A phenylalanine sat on one of the target's helices, with a histidine one turn further along and charged side chains all around. The target was the UPF0122 protein A2V59_01550 from the Terrabacteria group, or possibly one domain of it, and the binder was an antibody Fv.

The target sequence: MDRELTERLRVIRLFDTYGRLLSIRQQRLLRLYYHDDLSLSEIAEQDEVTRQAVFDALHRSTEELERLEASLQVMESRRQLIGRLNALATALRRLRERVGADVVAEVEQELDALRRTAG

The starting Fv: VH: QVQLQQSGPRLVRPSQTLSLTCAISGDSVSSTSAIWSWIRQSPSRGLEWLGRTYYKGVWVNKYAVSVESRITVNPDTSRNQFTLQLNSVTPEDTALYYCARSSDEGNDYHVFYYWGQGTLVTVSS VL: QSALTQPASVSGSPGQSITISCTGTSSDIFGDAHFHWYQQHPDKAPKVLLYENSKRASGVSSRFSGSKSGNTASLTISGLQAEDQADYHCQSAGLPGIAVFGGGTKLTVL

Modelled complex:
Amino acid sequence: MDRELTERLRVIRLFDTYGRLLSIRQQRLLRLYYHDDLSLSEIAEQDEVTRQAVFDALHRSTEELERLEASLQVMESRRQLIGRLNALATALRRLRERVGADVVAEVEQELDALRRTAG
Amino acid sequence: QVQLQQSGPRLVRPSQTLSLTCAISGDSVSSTSAIWSWIRQSPSRGLEWLGRTYYKGVWVNKYAVSVESRITVNPDTSRNQFTLQLNSVTPEDTALYYCARSSDEGNDYHVFYYWGQGTLVTVSS
Amino acid sequence: QSALTQPASVSGSPGQSITISCTGTSSDIFGDAHFHWYQQHPDKAPKVLLYENSKRASGVSSRFSGSKSGNTASLTISGLQAEDQADYHCQSAGLPGIAVFGGGTKLTVL
Repeated sequence: MDRELTERLRVIRLFDTYGRLLSIRQQRLLRLYYHDDLSLSEIAEQDEVTRQAVFDALHRSTEELERLEASLQVMESRRQLIGRLNALATALRRLRERVGADVVAEVEQELDALRRTAG
Repeated sequence: QVQLQQSGPRLVRPSQTLSLTCAISGDSVSSTSAIWSWIRQSPSRGLEWLGRTYYKGVWVNKYAVSVESRITVNPDTSRNQFTLQLNSVTPEDTALYYCARSSDEGNDYHVFYYWGQGTLVTVSS
Repeated sequence: QSALTQPASVSGSPGQSITISCTGTSSDIFGDAHFHWYQQHPDKAPKVLLYENSKRASGVSSRFSGSKSGNTASLTISGLQAEDQADYHCQSAGLPGIAVFGGGTKLTVL
């Protein structure tokens, strides 16, 4: 696994979770770099600032996202919930094999809805 | 003058947990301008940053992807220290371990000005 | 394999100038990142030599200088002396601020 890709995906997940809590400027910079794949030079030219200023602003924005997750743990809580729902889905699939699909169909439907909402 | 003093065992068996301590003098582990890191060094990989902890109203941690599933860095404000815990070690975790301090301010952030003396940890049966 | 590449070794005679390079794998990230340099003598912890590409840490001789061009940083030691024999490490920060070290360079003074 490419370490840079893994770190990029983490920032994207943090931004998708907490981005609305950041300033409008922070949101725009993170979107341009992480979603739109603009280079630091392209952003700097667009904003008429130095590339170093863009680098520093992205660094500070990412650290703010990490502080939000450290405080609120929304991403970690979702990860744990998804893990428990997957375990329940496995257990329910085993039950389906023994009691028949008709018996568990409504529960399977609700579980699938929960997994979509959590995911 | 900030000084970092390391302690901990030098031999750990595979699958066990490596635990090291870094005691701080001349600064507080809860200083909002300080970042506390663990870095290791081996002949095959050189210096490798493992993770950090720092205080900004809450404790914020960041770990290298390579060890993220096994590592914990814990501050201890009452003893003014921070610890490394690395679970499920293998011989590939044999290295010289350092604690280090950097600053979360200015243009020199992530520069490691203060280092502990180093602790050589061997992972072997 | 580090995202920062340094030569494994370099040598020079007393009085010469030598240069150690450090190149990042991604020019977009490392082209705008700051590079830092550490000197490490045997059995000792690394010590900051240069930070932010070219700034000398307190007490560091003006014989040590640094520069950066794109994603490549350079450490130059002029007037090479026996005590300069050590390992030299470059370090940078990728986004989102992960500390990354080069593989290190062993300098031998002949």

Every structure and outcome here was predicted by a model, and none was measured in an experiment. H: and L: mark the binder's heavy and light chains, and target residues have no prefix. Numbering is sequential along each chain and follows no antibody scheme.

That phenylalanine was F55, and the histidine was H59. At the start, CDR-L1 and CDR-L3 met over F55, CDR-H3 leaned on H59, and CDR-H2 ran along the helix from E63 to S71. Each candidate was compared with the incumbent, the best design up to that point.

The first candidate carried H:H110->T, replacing a CDR-H3 histidine that rested against H59. Predicted binding was weaker, and the starting design stayed. The variant could not be placed reliably on the target, but threonine may have been too short to stand in for a ring.

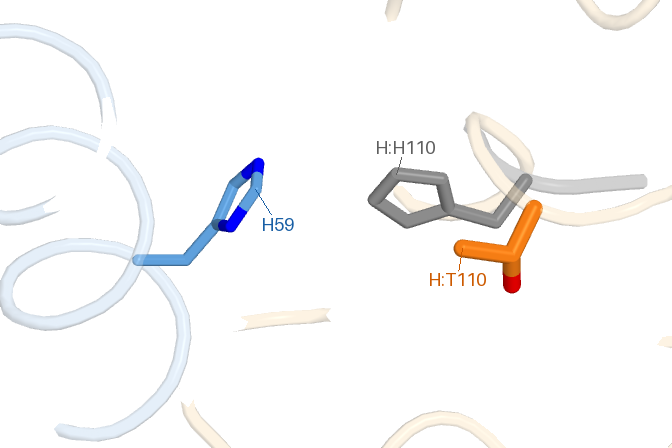
H:H110->T beside H59, with the old side chain in gray, the new one in orange and target residues in blue. Each close-up shows one of several predicted models, with close polar atoms joined by dashes; only those that persist from model to model count as bonds in the text.

Next came L:D32->S in CDR-L1, where the aspartate lay against L40 and formed a salt bridge with R51. The modelled interface improved greatly, making this the incumbent. Serine gave up the salt bridge but touched L40, R51 and F55. Nearby, L:D28 gained contact with L40 and a hydrogen bond to the S41 backbone, while L:I98 left E7. The smaller, neutral side chain probably let the whole loop settle closer.

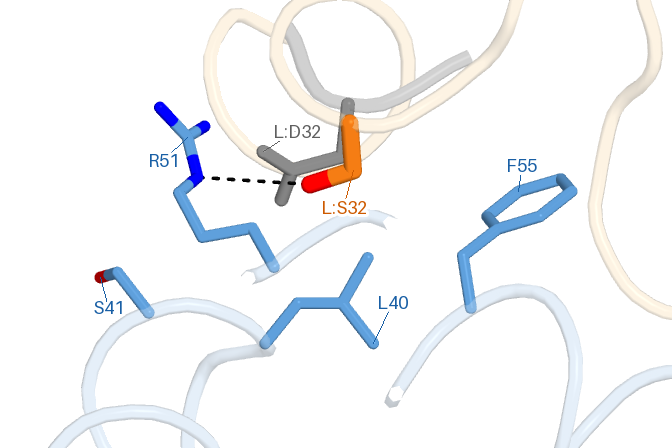
L:D32->S among L40, S41, R51 and F55.

H:G106->D + H:H110->F + L:G94->L altered both CDR3 loops. The heavy-chain glycine had no steady partner, the histidine lay on H59, and the light-chain glycine grazed F55. Predicted binding was stronger, and all three substitutions were carried forward. H:F110 kept the H59 contact, H:D106 brushed R60, L:L94 still only grazed F55, and H:V60 lost A70. A more hydrophobic ring plausibly covered H59 better, though this candidate could not apportion the credit.

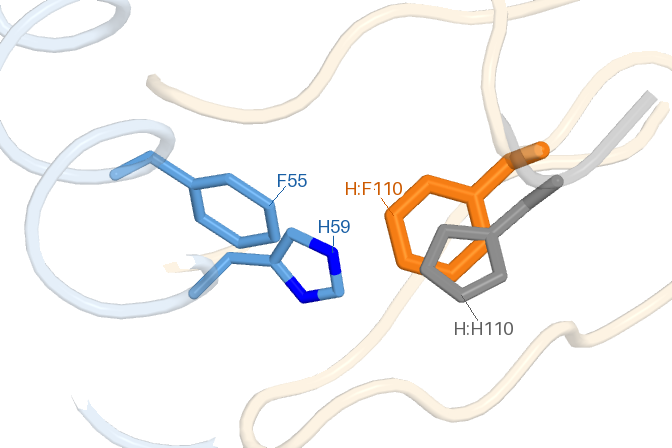
H:H110->F with F55 and H59.

H:F110->H then reversed only the substitution facing H59. The modelled interface deteriorated, so phenylalanine stayed. Histidine hardly reached H59, and L:L95 shifted from Y33, L40 and F55 toward E4, E7 and R8. This isolated a contribution from H:F110, whose packing may also have helped hold CDR-L3 in position.

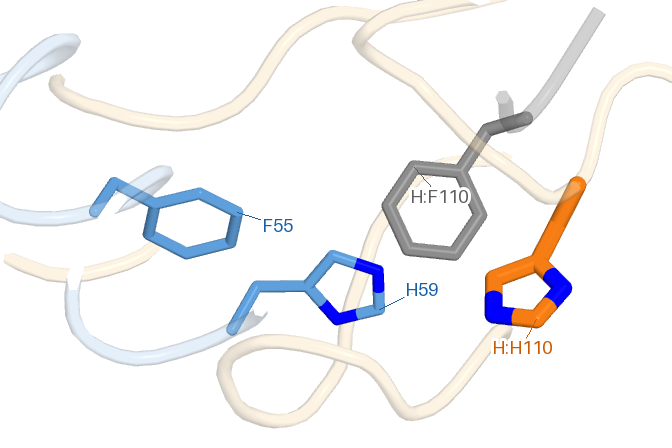
H:F110->H with F55 and H59.

In H:F110->L + L:S32->Y + L:L95->N, the outgoing residues were the ring on H59, the serine by L40, R51 and F55, and a CDR-L3 leucine nestled among Y33, L40, F55, L58 and H59. Predicted binding was far weaker, and the incumbent held. There was no dependable pose to inspect. A polar amide in a largely hydrophobic pocket was one likely cost, and tyrosine's bulk another.

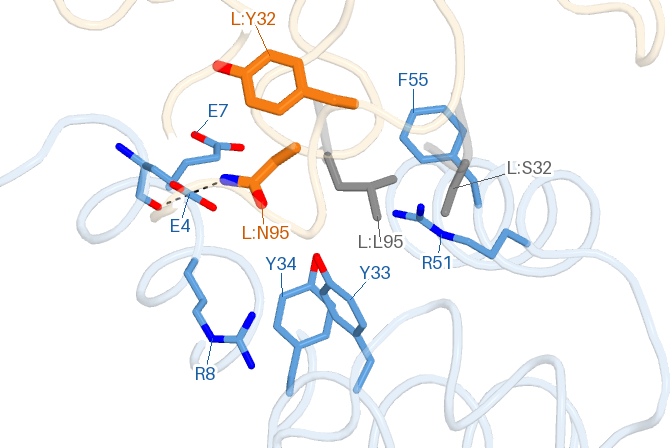
L:L95->N + L:S32->Y with E4, E7, R8, Y33, Y34, R51 and F55.

The single substitution L:P96->Y replaced a CDR-L3 proline that touched E7, V11 and T62. It made predicted binding weaker and was dropped. Tyrosine kept E7 and V11 but traded T62 for Y34. Although H:D106 gained a salt bridge with R60, L:A93 lost F55 and L:L95 lost L40 and H59. Proline's compact, rigid ring probably shaped the loop for its neighbours.

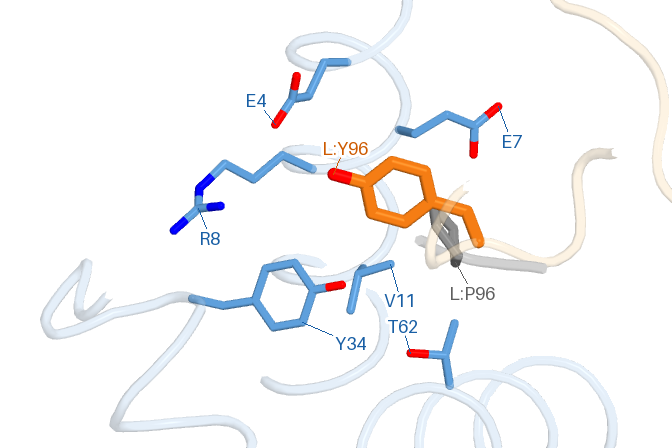
L:P96->Y with E4, E7, R8, V11, Y34 and T62.

Over in CDR-H2, H:Y54->H + H:K56->W + H:V60->D changed a tyrosine hydrogen-bonded to E63, a lysine lying along R67, and a valine against E66 and R67. The modelled interface deteriorated sharply, and none was kept. The binder's placement became uncertain. Aspartate may have been repelled by E66, or the shorter histidine may have missed E63.

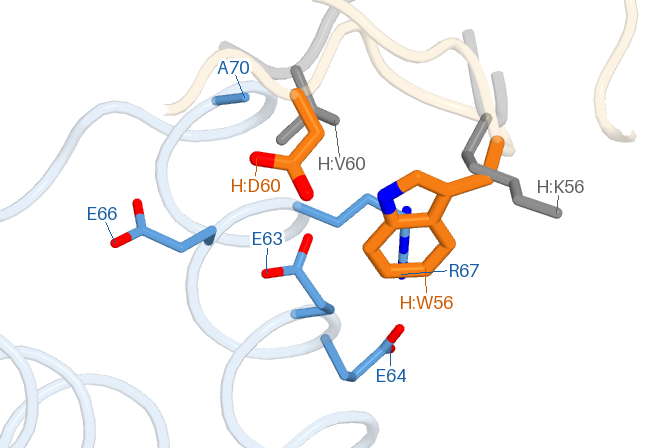
H:K56->W + H:V60->D laid onto the incumbent's pose, with E63, E64, E66, R67 and A70.

H:Y54->H + L:S27->D + L:G97->R changed the same partner of E63, along with a serine that skimmed R51 and a glycine that skimmed H59 and E63. Predicted binding was much weaker, leaving the incumbent in place. Again no trustworthy pose emerged. Suspicion fell on the shared tyrosine substitution, but arginine could equally have crowded the space where glycine had fitted.

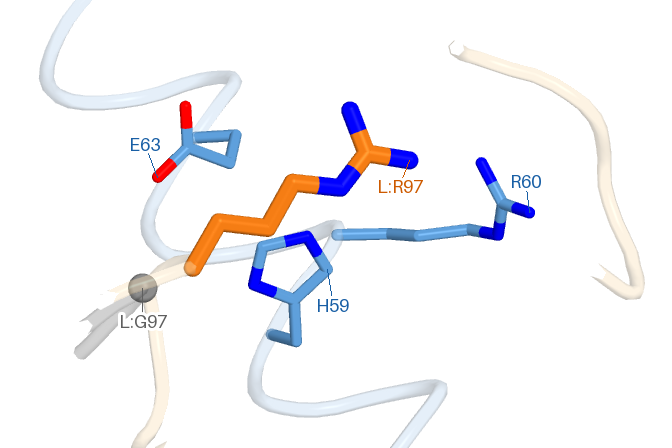
L:G97->R laid onto the incumbent's pose, with H59, R60 and E63.

Then came H:Y109->F + L:I29->E + L:N53->D. The CDR-H3 tyrosine lay on H59 and hydrogen-bonded to D56, the isoleucine lightly touched Y33, L40 and F55, and the CDR-L2 asparagine had no lasting contact. The modelled interface improved, and this candidate became the incumbent. H:F109 packed against H59 and E63, and L:P96 gained a backbone hydrogen bond to T62. L:D53 grazed Q52, while L:E29 sat near the like-charged E4. Losing the hydroxyl perhaps freed the ring to repack, but no substitution was tested alone.

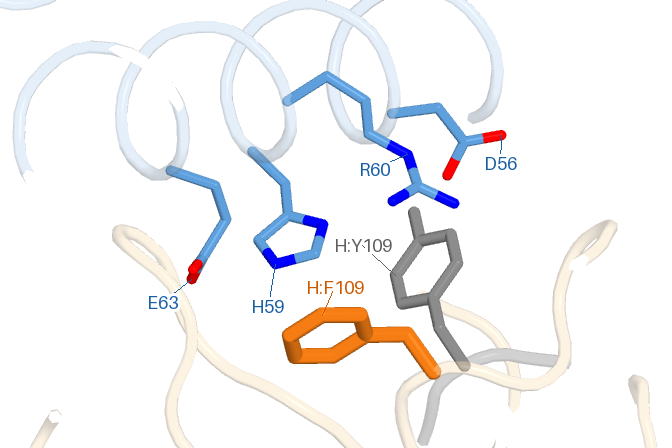
H:Y109->F with D56, H59, R60 and E63.

H:N107->P + L:L95->F + L:P96->L replaced an asparagine at the fringe of D56, the leucine in the F55 pocket, and the proline on E7, V11 and T62. With far weaker predicted binding, it was set aside. H:P107 only brushed D56 and H59, L:F95 only brushed Y33 and H59, and L:L96 kept just E7. H:F110 also came off H59. The pocket seemed to need leucine's shape as well as its hydrophobicity, although either proline change could have distorted a loop.

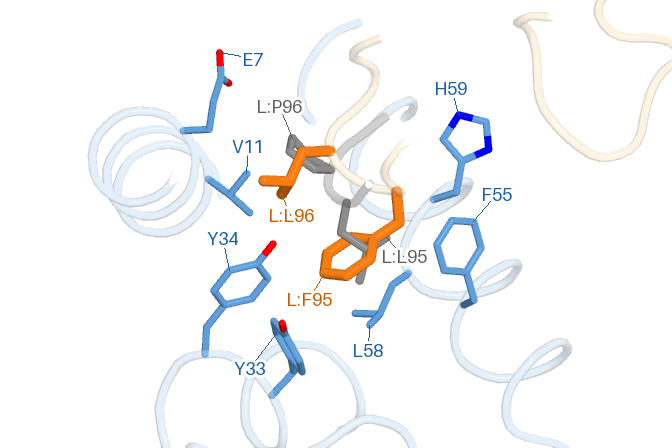
L:P96->L + L:L95->F with E7, V11, Y33, Y34, F55, L58 and H59.

L:G31->S added a side chain to a CDR-L1 glycine whose backbone hydrogen-bonded to R51. Predicted binding was essentially unchanged, and glycine stayed. Serine made only glancing contact with R51, and L:D28 lost a hydrogen bond to S41. Those bonds may have been worth little, as often happens where water can replace them.

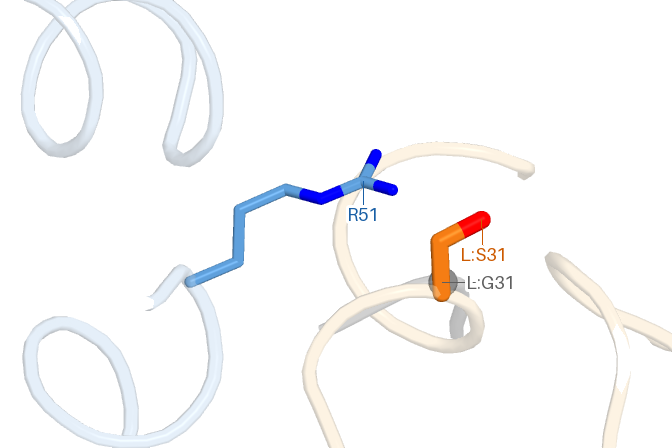
L:G31->S beside R51.

H:K56->E + H:F109->R + L:A33->V involved the lysine on R67, the ring on H59 and E63, and an alanine on F55. The modelled interface deteriorated greatly, and the incumbent remained. Glutamate scarcely met R67, while arginine kept H59 but lost E63. Valine still touched F55, but L:S32 no longer did, and L:L95 left L40. Neither new charge formed a salt bridge, so packing was apparently lost with nothing in return.

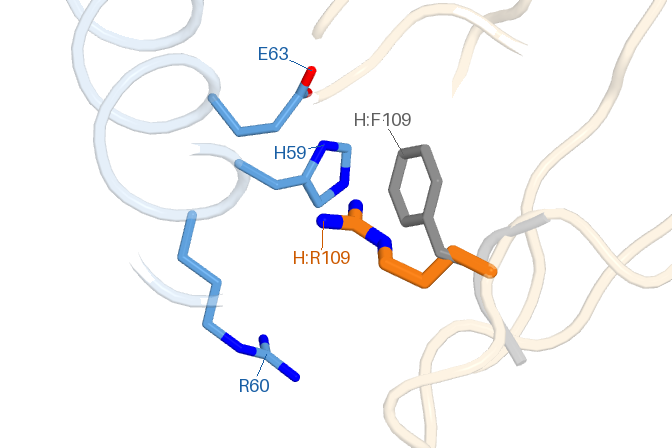
H:F109->R with H59, R60 and E63.

L:G31->E + L:H34->Y + L:I98->T changed the glycine bonded to R51, a histidine on Q52, and an isoleucine that was by then back against E7. The modelled interface was about as good as before, and the incumbent was retained. Glutamate formed a salt bridge with R51, tyrosine rested on Q52, and threonine hydrogen-bonded to E7. The new polar contacts may simply have offset the ones they replaced.

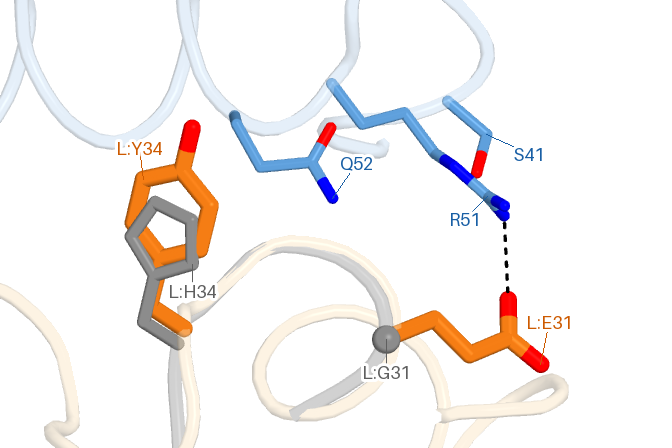
L:G31->E + L:H34->Y with S41, R51 and Q52.

With H:F110->N + L:H34->W + L:P96->A, the residues exchanged were the ring on H59, the histidine on Q52, and the proline on E7, V11 and T62. Predicted binding came out far weaker, and nothing was carried forward. Tryptophan still met Q52, but asparagine found no steady partner and alanine held only E7. L:A93 lost F55, and L:L95 lost L40. Removing the ring and the proline probably both hurt, since other substitutions had shown each position to be sensitive on its own.

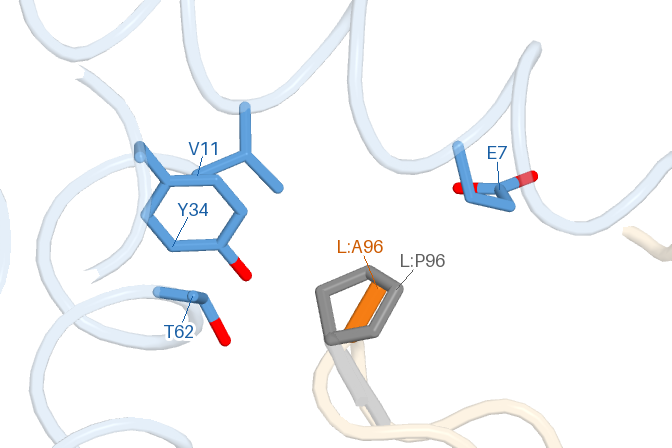
L:P96->A with E7, V11, Y34 and T62.

H:K56->E + H:D106->E + L:D28->S changed the lysine on R67, an aspartate whose backbone bonded to R60, and an aspartate that lay against S39 and L40 and hydrogen-bonded to L40 and S41. The modelled interface deteriorated severely, so the incumbent stood. No reliable pose was available to explain why. Serine may have failed to reproduce the aspartate's hydrogen bonds at the start of that helix, and the reversed charge at H:K56 was also suspect.

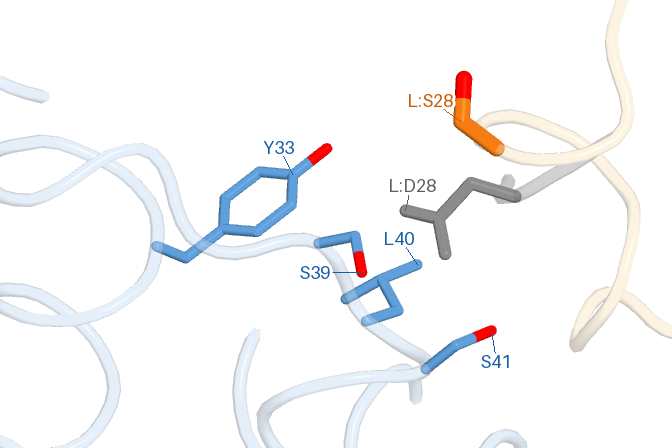
L:D28->S laid onto the incumbent's pose, with Y33, S39, L40 and S41.

The best design overall therefore carried H:G106->D + H:Y109->F + H:H110->F + L:I29->E + L:D32->S + L:N53->D + L:G94->L. Its predicted binding was far stronger than the starting design's, and its interface was modelled with confidence.

Its sequence: VH: QVQLQQSGPRLVRPSQTLSLTCAISGDSVSSTSAIWSWIRQSPSRGLEWLGRTYYKGVWVNKYAVSVESRITVNPDTSRNQFTLQLNSVTPEDTALYYCARSSDEDNDFFVFYYWGQGTLVTVSS VL: QSALTQPASVSGSPGQSITISCTGTSSDEFGSAHFHWYQQHPDKAPKVLLYEDSKRASGVSSRFSGSKSGNTASLTISGLQAEDQADYHCQSALLPGIAVFGGGTKLTVL

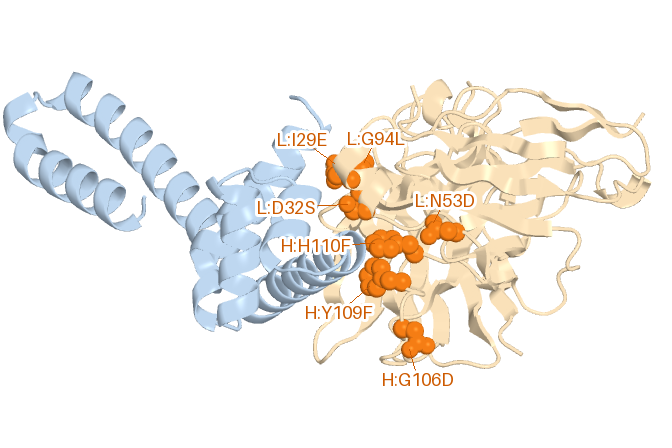
The whole final complex, with the target in pale blue, the binder in pale orange and side chains that differ from the start as orange spheres.

So what did this target want from a binder? Around F55, the predictions favored leucine at L:95, proline beside it at L:96, and a small, neutral serine at L:32. Over H59 they favored phenylalanine at H:110 and, less certainly, at H:109. Around that core, the best design kept L:D28 bonded to L40 and S41, H:R52 and H:Y54 bonded to E63, and H:K56 and H:V60 against R67, though none of these was varied alone. L:31, L:34 and L:98 tolerated some change without predicted gain.

The predictions argued against smaller or more polar residues at H:110 and against replacing L:P96. On the evidence of combined substitutions only, they also disfavored a polar or aromatic residue at L:95 and changes to the CDR-H2 contacts. For all the charge on this target, they favored close packing around F55 and H59 over additional salt bridges.